A nanobody against the Sutterella DUF4878 domain-containing protein

This site poses a problem of mixed chemistry. On the Sutterella DUF4878 domain-containing protein, a helical face and neighbouring loops and strands set hydrophobic side chains among acids and lysines. A binder has to cover the greasy parts without burying a charge that has no partner.

Target sequence: MINRRRFIQASALLIAGTSTLALTGCGSPKTPEDVACAFVRALYRGDAAEATKFFHVPADAKGAEVKIAEAKISESAAQAKDSASKQGGLRDVSIMEPVAKEAIEAGKCRARVKVAFGNGSSKVETAQLIKTEKGWLVTFGL

Starting nanobody: DVQLQESGGGLVQAGGSLRLSCAASGSLSNFLYVGWWRQAPGKEREFVARIAIGVPPVLADSVKGRFTISIDSAENTLALQMNRLKPEDTAVYYCFAYGVDKYWGQGTQVTVSS

Computed backbone of the complex, before any changes:
Amino acid sequence: MINRRRFIQASALLIAGTSTLALTGCGSPKTPEDVACAFVRALYRGDAAEATKFFHVPADAKGAEVKIAEAKISESAAQAKDSASKQGGLRDVSIMEPVAKEAIEAGKCRARVKVAFGNGSSKVETAQLIKTEKGWLVTFGL
Amino acid sequence: DVQLQESGGGLVQAGGSLRLSCAASGSLSNFLYVGWWRQAPGKEREFVARIAIGVPPVLADSVKGRFTISIDSAENTLALQMNRLKPEDTAVYYCFAYGVDKYWGQGTQVTVSS
Repeated sequence: MINRRRFIQASALLIAGTSTLALTGCGSPKTPEDVACAFVRALYRGDAAEATKFFHVPADAKGAEVKIAEAKISESAAQAKDSASKQGGLRDVSIMEPVAKEAIEAGKCRARVKVAFGNGSSKVETAQLIKTEKGWLVTFGL
Repeated sequence: DVQLQESGGGLVQAGGSLRLSCAASGSLSNFLYVGWWRQAPGKEREFVARIAIGVPPVLADSVKGRFTISIDSAENTLALQMNRLKPEDTAVYYCFAYGVDKYWGQGTQVTVSS
């Protein structure tokens, strides 16, 4: 089939850079929306190690507290993977709506993420995020 | 904002029991852990107990065997059962939640008379 018609694109050819920037996808984790989607996707794949990369543990948390956080992420990932398996597998993870500008400016936000399954059902997950020196990360109770 | 409200404090004779409760405006399961600290007159605030869902609780040595901490997820409340109370347990007891920040209740007075 056609693909995008490479050239039909009347539009697509944009190139240069710019369009660029407008290209989106959950998986380019720079915005709070992208980080939330990456985190939720890792959970629903059962990948606790990957999910942990997007998670912020309180700055003064020490060994035992870090272990508690890791255990919570591992349990969430296991439950999410099991849930997806029972619903035909994970099909897609996308943002429900953009995070409000005021929340982004405040450095603390909630992002609503839609999880779609192979059987046609879906679920909404809410991620809480904070802006850190390393960028946006999912965190505990805001 | 997170709000924590303690109840159950009061005056009790040594050897007696009290049960403290803490209600939270957000789900307690969303915190890294929740717990209790106390501050006696003229002393620094000190750790009493903490609990996280799915993890064994931790209690200070001075209260092990006498105090029990628990979460009722259905009621979204944190409890501290205090048995065999001693005069040195006299303090203001604070509910604590460790989330993105540290959140404290206003405190409830426990007074143990000899």

Every structure and effect reported here was computed by prediction, and none was measured. Numbering runs sequentially along each chain and follows no antibody scheme. Each mutant was compared with the parent, meaning the best design up to that point.

Mutant 1. L32K and V55G were made together. Binder Leu32, in CDR1, had packed against target Glu65, Ile68, Ala69 and Phe140, and Val55, in CDR2, against target Ile68. Engineered into the parent, the swaps greatly loosened predicted binding. No reliable pose emerged. Putting a charge into a partly hydrophobic patch and removing a neighbouring nonpolar contact could each have been costly.

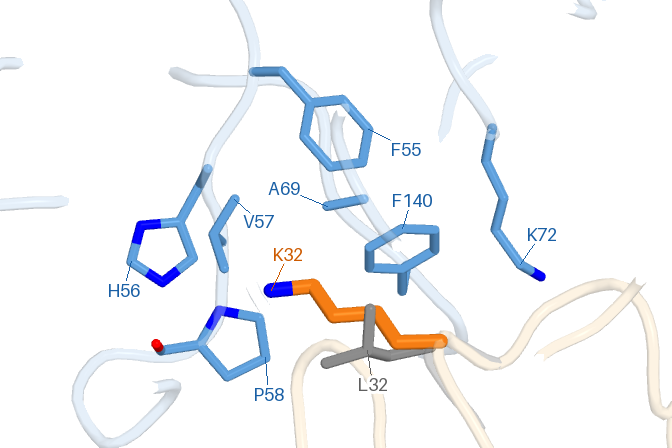
L32K laid onto the parent's pose, with the old side chain gray, the new one orange, and target residues including Ala69, Lys72 and Phe140 blue. Only one of the repeated predictions is pictured each time, with dashes for its possible hydrogen bonds; the text counts only contacts that most of the models share.

Mutant 2. Y33N and Y98L replaced two binder tyrosines. Tyr33 had packed against target Glu65 and hydrogen-bonded to it, while Tyr98, in CDR3, had lain against target Pro58 and Glu65 and hydrogen-bonded to Asp60. Where these swaps were made, predicted affinity fell steeply. The complex could not be modelled with confidence. Asparagine is short and leucine cannot hydrogen-bond through its side chain, so the acidic patch probably lost both cover and partners.

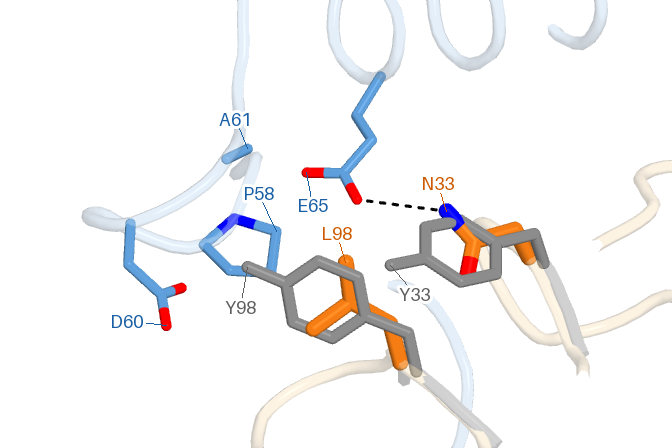
Y33N and Y98L beside target Pro58, Asp60, Ala61 and Glu65.

Mutant 3. Y103I changed a CDR3 residue that had only grazed target Gly141 and Leu142. The swap was worth a look, because it greatly improved predicted binding, and it was carried forward. Ile103 made no consistent target contact. Elsewhere, binder Asn30 gained packing and a backbone hydrogen bond with target Gln128, Leu32 gained a backbone hydrogen bond to target Lys72, and Tyr33 lost its bond to target Glu65. The benefit was presumably indirect, perhaps through the set of the loops.

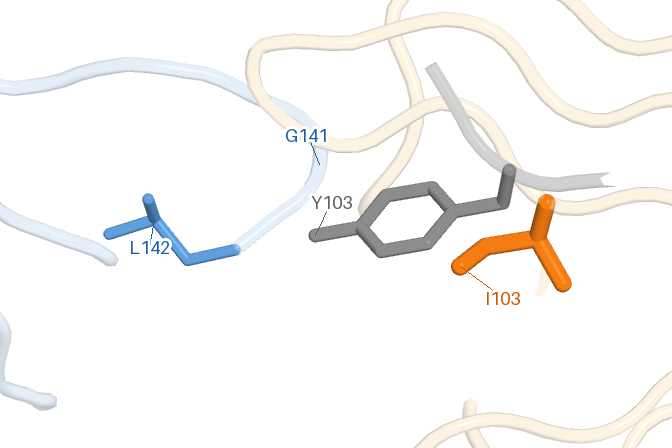
Y103I near target Gly141 and Leu142.

Mutant 4. S29R was paired with G54A. In the parent, Ser29 had brushed target Lys72 and Phe140, and Gly54 had just reached target Glu75. For this pair, predicted binding was higher, and the mutant became the parent. Arg29 stayed peripheral, whereas Ala54 packed against target Ala71, Lys72 and Glu75. A methyl group filling space beside the helix was a plausible cause, although the two swaps were not separated here.

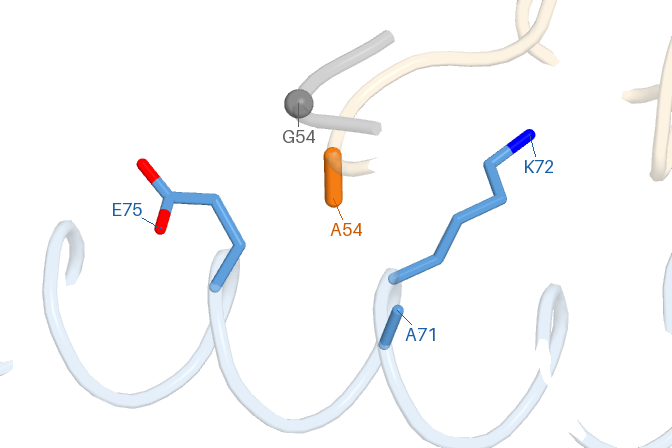
G54A with target Ala71, Lys72 and Glu75.

Mutant 5. N30G and L32F both altered CDR1. Asn30 had engaged target Gln128 and shared a backbone hydrogen bond with target Gly141, while Leu32 had sat between the target helix and Phe140. The model returned severely impaired binding. Gly30 merely skimmed target Phe140. Phe32 packed against target Val57, Pro58, Ala69 and Phe140, giving up Glu65, Ile68 and the bond to Lys72. A floppier loop, an ill-fitting ring or both may have been responsible.

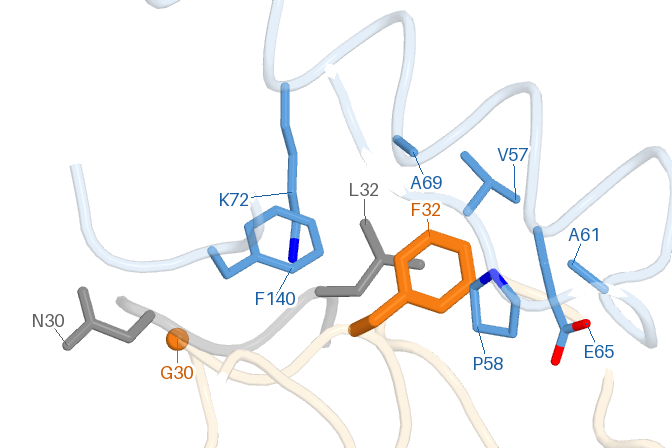
N30G and L32F among target residues including Val57, Pro58, Ala69 and Phe140.

Mutant 6. I103K placed a charge at a binder position with no lasting target contact. In the parent, this swap loosened predicted binding sharply. Lys103 also stayed clear of the target, yet Asn30 lost its hold on target Gln128 and Ala54 came off target Ala71. Taken with mutant 3, this suggested that a compact hydrophobic residue supported the binding loops better than either tyrosine or lysine.

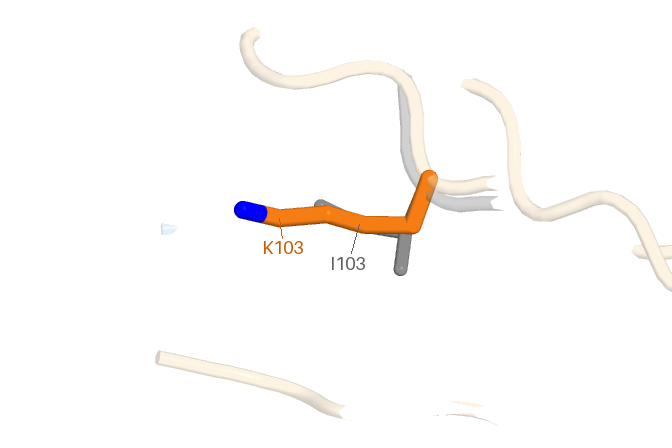
I103K, with no target residue close enough to be drawn.

Mutant 7. A52S added a hydroxyl to a CDR2 residue at the fringe of target Ile68. With this swap, computed affinity dropped a long way. Ser52 lightly touched target Ile68 and Lys72. Binder Arg29 gained a backbone hydrogen bond to Lys72, but Leu32 lost its own, and Asn30 left target Gln128. The position seemed sensitive to small changes that spread to CDR1, though its own contacts did not explain so large an effect.

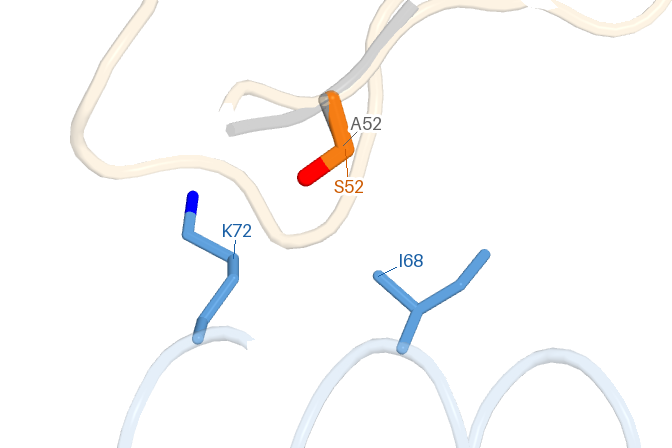
A52S next to target Ile68 and Lys72.

Mutant 8. L32T came with R50L. Leu32 had been lodged against target Glu65, Ile68, Ala69 and Phe140, and Arg50, in CDR2, had grazed target Ala64 and Ile68. The notable result was a large loss of predicted binding. The pose shifted: Thr32 met target Phe55, Leu50 packed against target Ala64, Glu65 and Ile68, and binder Trp37 and Phe47 reached target Lys62 and Ala64, respectively. Asn30 lost both target Gln128 and Gly141. The new packing apparently could not repay the loss of the original CDR1 anchoring.

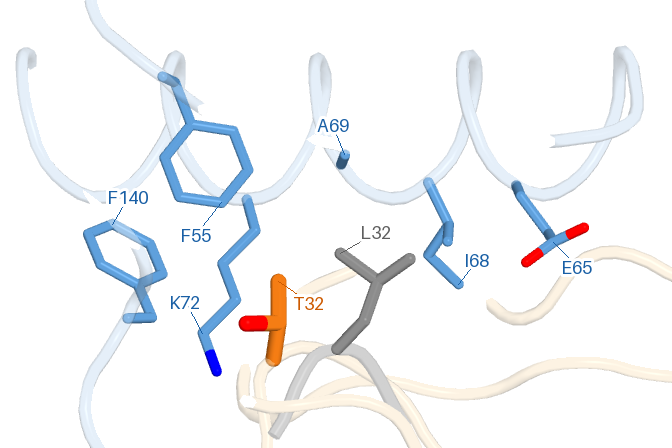
L32T among target residues including Phe55, Ile68, Ala69 and Phe140.

Mutant 9. Y33F was combined with G99D. Tyr33 had rested on target Glu65 and Ile68, and Gly99, in CDR3, had lain just within reach of target Pro58, Phe140 and Gly141. For these swaps, predicted binding was far lower. No dependable pose was found. Tyr33 had already lost its hydrogen bond to Glu65, so a carboxylate crowded into glycine's place was the likelier culprit, but neither swap was tested alone.

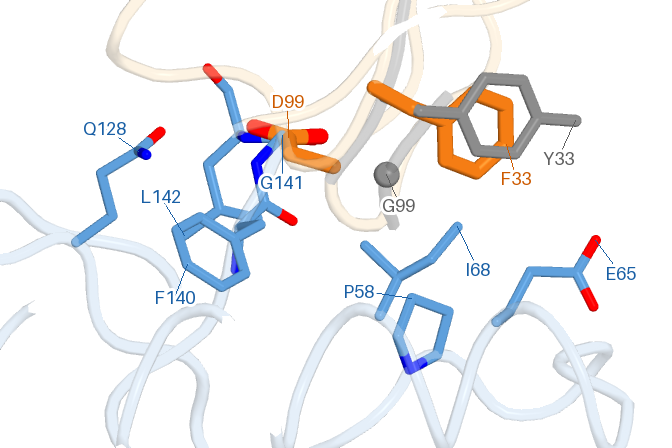
Y33F and G99D laid onto the parent's pose, with target residues including Pro58, Glu65, Ile68 and Phe140.

Mutant 10. Y98N shortened a residue that had packed against target Pro58, Asp60 and Glu65 and hydrogen-bonded to Asp60 and the Ala61 backbone. Modelling gave strongly impaired binding. Asn98 managed only a hydrogen bond to target Glu65. Binder Lys102 lost its salt bridge to target Asp60, and Tyr33 and Ala54 lost some packing, while Arg29 gained a backbone bond to target Lys72. Polarity alone evidently could not replace a ring that both covered the target loop and held a hydroxyl out to it.

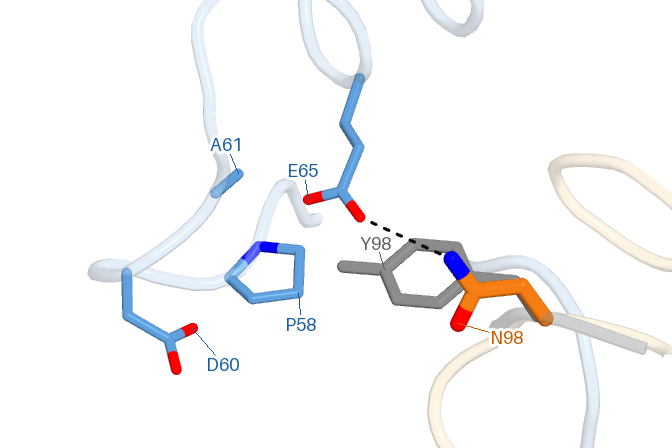
Y98N beside target Pro58, Asp60, Ala61 and Glu65.

Mutant 11. R29Q and I53D changed two edge positions. Arg29 had skirted target Lys72 and Phe140, and Ile53, in CDR2, had skirted Lys72. Built into the parent, the swaps tightened predicted binding, and both were kept. Gln29 and Asp53 still touched the target only lightly. Ala54 gained a backbone hydrogen bond to target Glu75, while Phe31 and Leu32 lost theirs to Lys72. Less positive charge near that lysine may have helped, as may a polar residue at a probably exposed position.

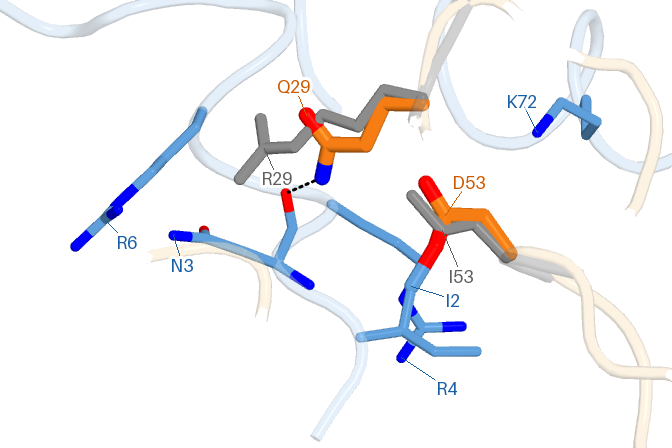
R29Q and I53D, with the old binder laid onto the new pose, near target residues including Arg4, Arg6 and Lys72.

Mutant 12. A52F introduced a ring where alanine had scarcely met target Ile68. Where this swap was made, predicted affinity slid badly. Phe52 did pack against Ile68, and binder Phe31 and Asp101 picked up contacts with target Lys72 and Leu142, respectively. However, Tyr33 came off Ile68, and the hydrogen bonds from Asn30 to target Gln128 and from Ala54 to target Glu75 disappeared. With serine also disfavoured, this position appeared to need something both small and nonpolar.

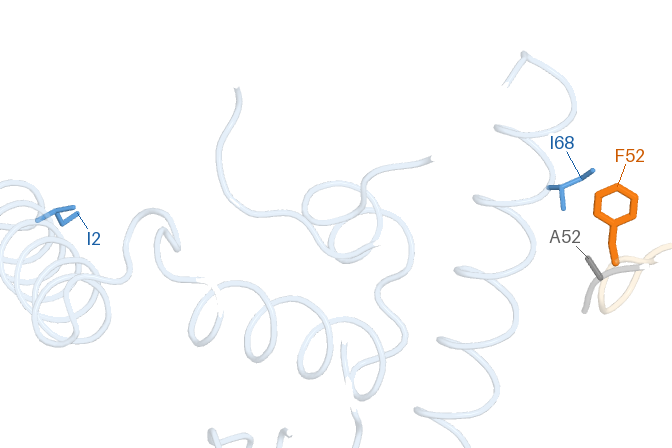
A52F with target Ile2 and Ile68.

Mutant 13. D53Y enlarged a residue lying loosely beside target Lys72 and Glu75. The swap was informative in that it impaired predicted binding. Tyr53 packed against Lys72 and hydrogen-bonded to target Gln79, and the CDR1 backbone bonds to Lys72 returned. Ala54, however, lost its packing on target Ala71 and Lys72 and its bond to Glu75. The ring probably made its contacts at the expense of its neighbour's.

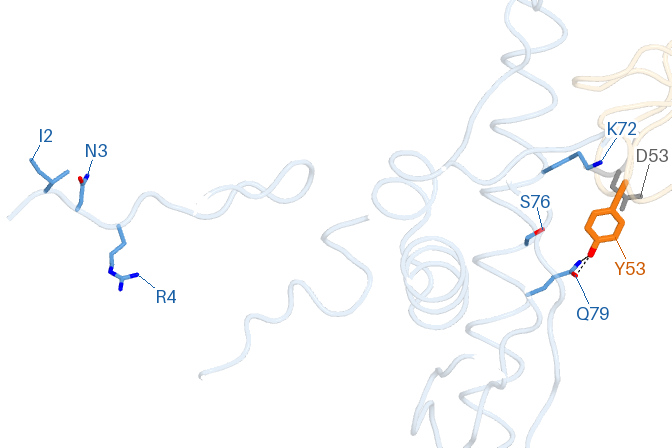
D53Y near target residues including Lys72, Ser76 and Gln79.

Mutant 14. L32G and A54M were introduced together. Leu32 had filled the patch by target Ile68, Ala69 and Phe140, and Ala54 had fitted against target Ala71, Lys72 and Glu75. For this mutant, predicted binding was much lower. Its placement on the target was uncertain. Glycine would have left a cavity and methionine may have crowded the helix, and their shares of the loss could not be told apart.

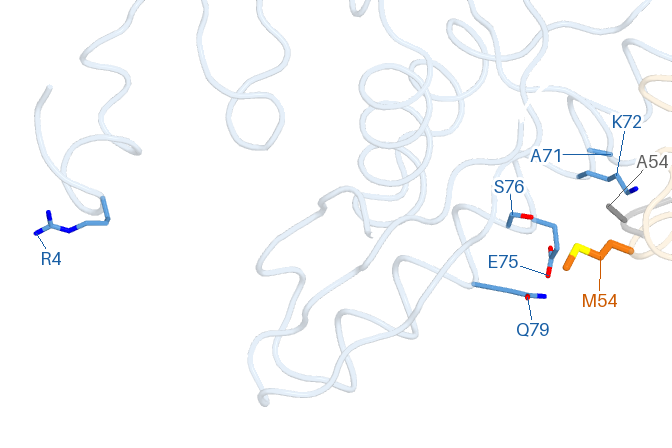
A54M beside target residues including Ala71, Lys72 and Glu75.

Mutant 15. F31I was paired with D53Y. Phe31, in CDR1, had lain against target Gly141, and Asp53 at the margin of target Lys72 and Glu75. The prediction was heavily impaired binding, with no trustworthy pose. D53Y alone had cost less and kept a pose, which implicated F31I, at least alongside Tyr53. A flat ring may suit the bare backbone of a glycine better than a branched side chain does.

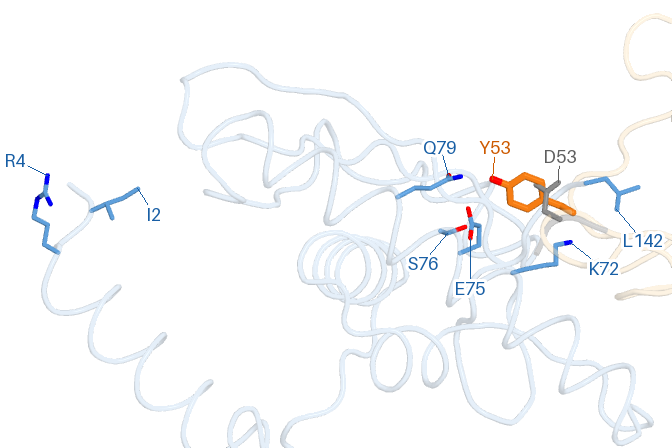
D53Y near target residues including Lys72, Glu75 and Gln79.

Mutant 16. Q29S and D53I restored the starting residues at two positions that had only light contact around target Lys72. Put into the parent, they loosened predicted binding considerably. Ser29 and Phe31 formed backbone hydrogen bonds to Lys72, and Ile53 grazed it, but Asn30 lost target Gln128 and Ala54 lost its bond to target Glu75. These edge residues seemed to matter jointly through how their neighbours sat, and extra bonds to Lys72 did not compensate.

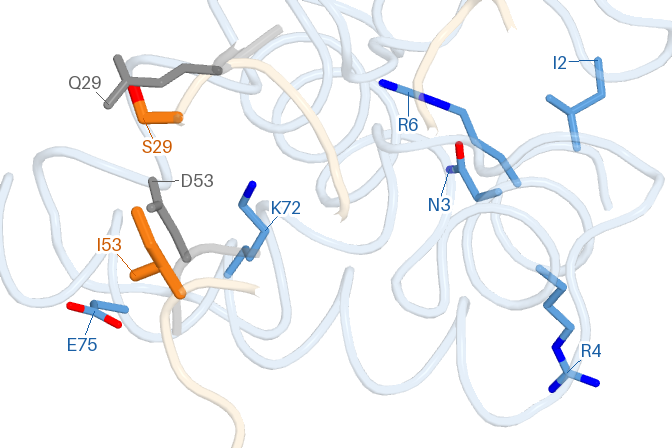
Q29S and D53I near target residues including Arg4, Lys72 and Glu75.

Mutant 17. D53S removed the charge from the residue bordering target Lys72 and Glu75. With this swap, predicted affinity was essentially preserved, and the parent was retained. Ser53 made the same faint contacts, and Phe31 and Leu32 regained their backbone bonds to Lys72. The negative charge therefore looked dispensable, and being small and polar seemed to be enough.

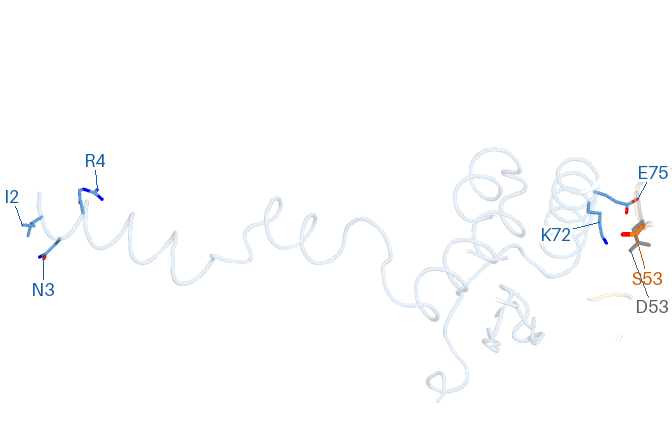
D53S near target residues including Lys72 and Glu75.

Mutant 18. L32D was made with D101N. Leu32 had packed against target Glu65, Ile68, Ala69 and Phe140. Asp101, in CDR3, had formed a salt bridge with target Lys108 and a backbone hydrogen bond with target Gly141. The pair merited attention because it severely impaired predicted binding. No credible pose remained. Burying an acid near Glu65 and neutralising the partner of Lys108 were both plausible causes.

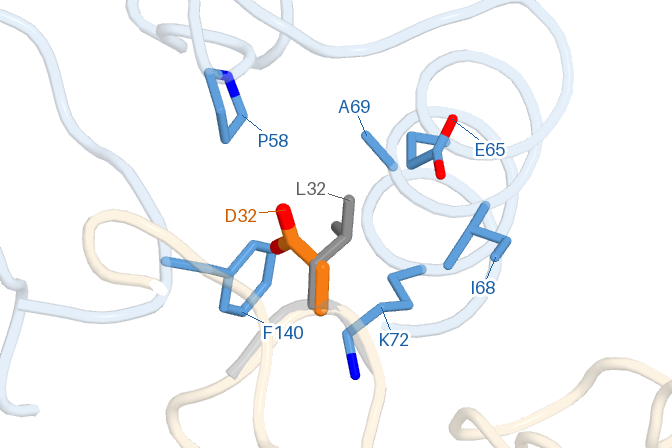
L32D laid onto the parent's pose, with target residues including Glu65, Ile68, Ala69 and Phe140.

The best design overall was mutant 11, which differed from the start by S29Q, I53D, G54A and Y103I. Its interface was modelled with confidence, and its predicted binding was far better than that of the starting nanobody.

Final sequence: DVQLQESGGGLVQAGGSLRLSCAASGSLQNFLYVGWWRQAPGKEREFVARIADAVPPVLADSVKGRFTISIDSAENTLALQMNRLKPEDTAVYYCFAYGVDKIWGQGTQVTVSS

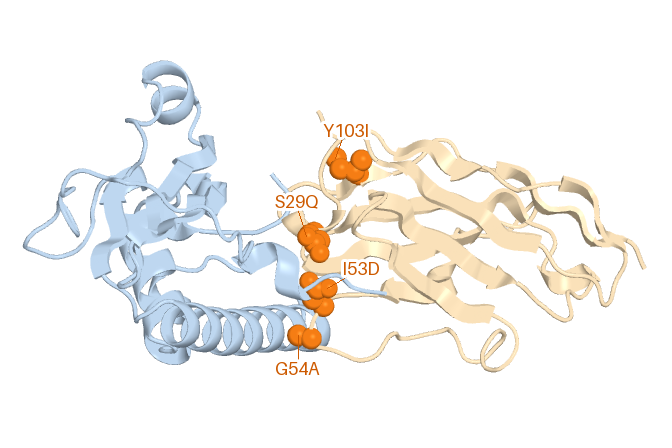
The whole final complex, with the target pale blue, the binder pale orange and the side chains that differ from the start as orange spheres.

For this target, the predictions favoured a hydrophobic centre with polar anchors around it. Binder Leu32, Tyr33 and Val55 covered the helix around target Ile68, with Leu32 also reaching Phe140. Every replacement of Leu32 fared poorly, though each came with a second swap. Tyr98 appeared to need its ring and hydroxyl for the target's Pro58 to Ala61 loop. Asn30 and Phe31 held target Gly141, with Asn30 also engaging Gln128. Val100, which was never varied, packed against target Ile130, Thr139 and Leu142, and binder Asp101 and Lys102 paired with target Lys108 and Asp60, respectively.

Around that core, the models preferred alanine at binder positions 52 and 54, a small polar residue at 53, glutamine at 29 in that company, and isoleucine at 103 despite its lack of steady target contact. They argued against charge at 32 or 103, bulk at 52 or 53, a hydroxyl at 52, and trading the Asn30 and Ala54 contacts for new ones elsewhere.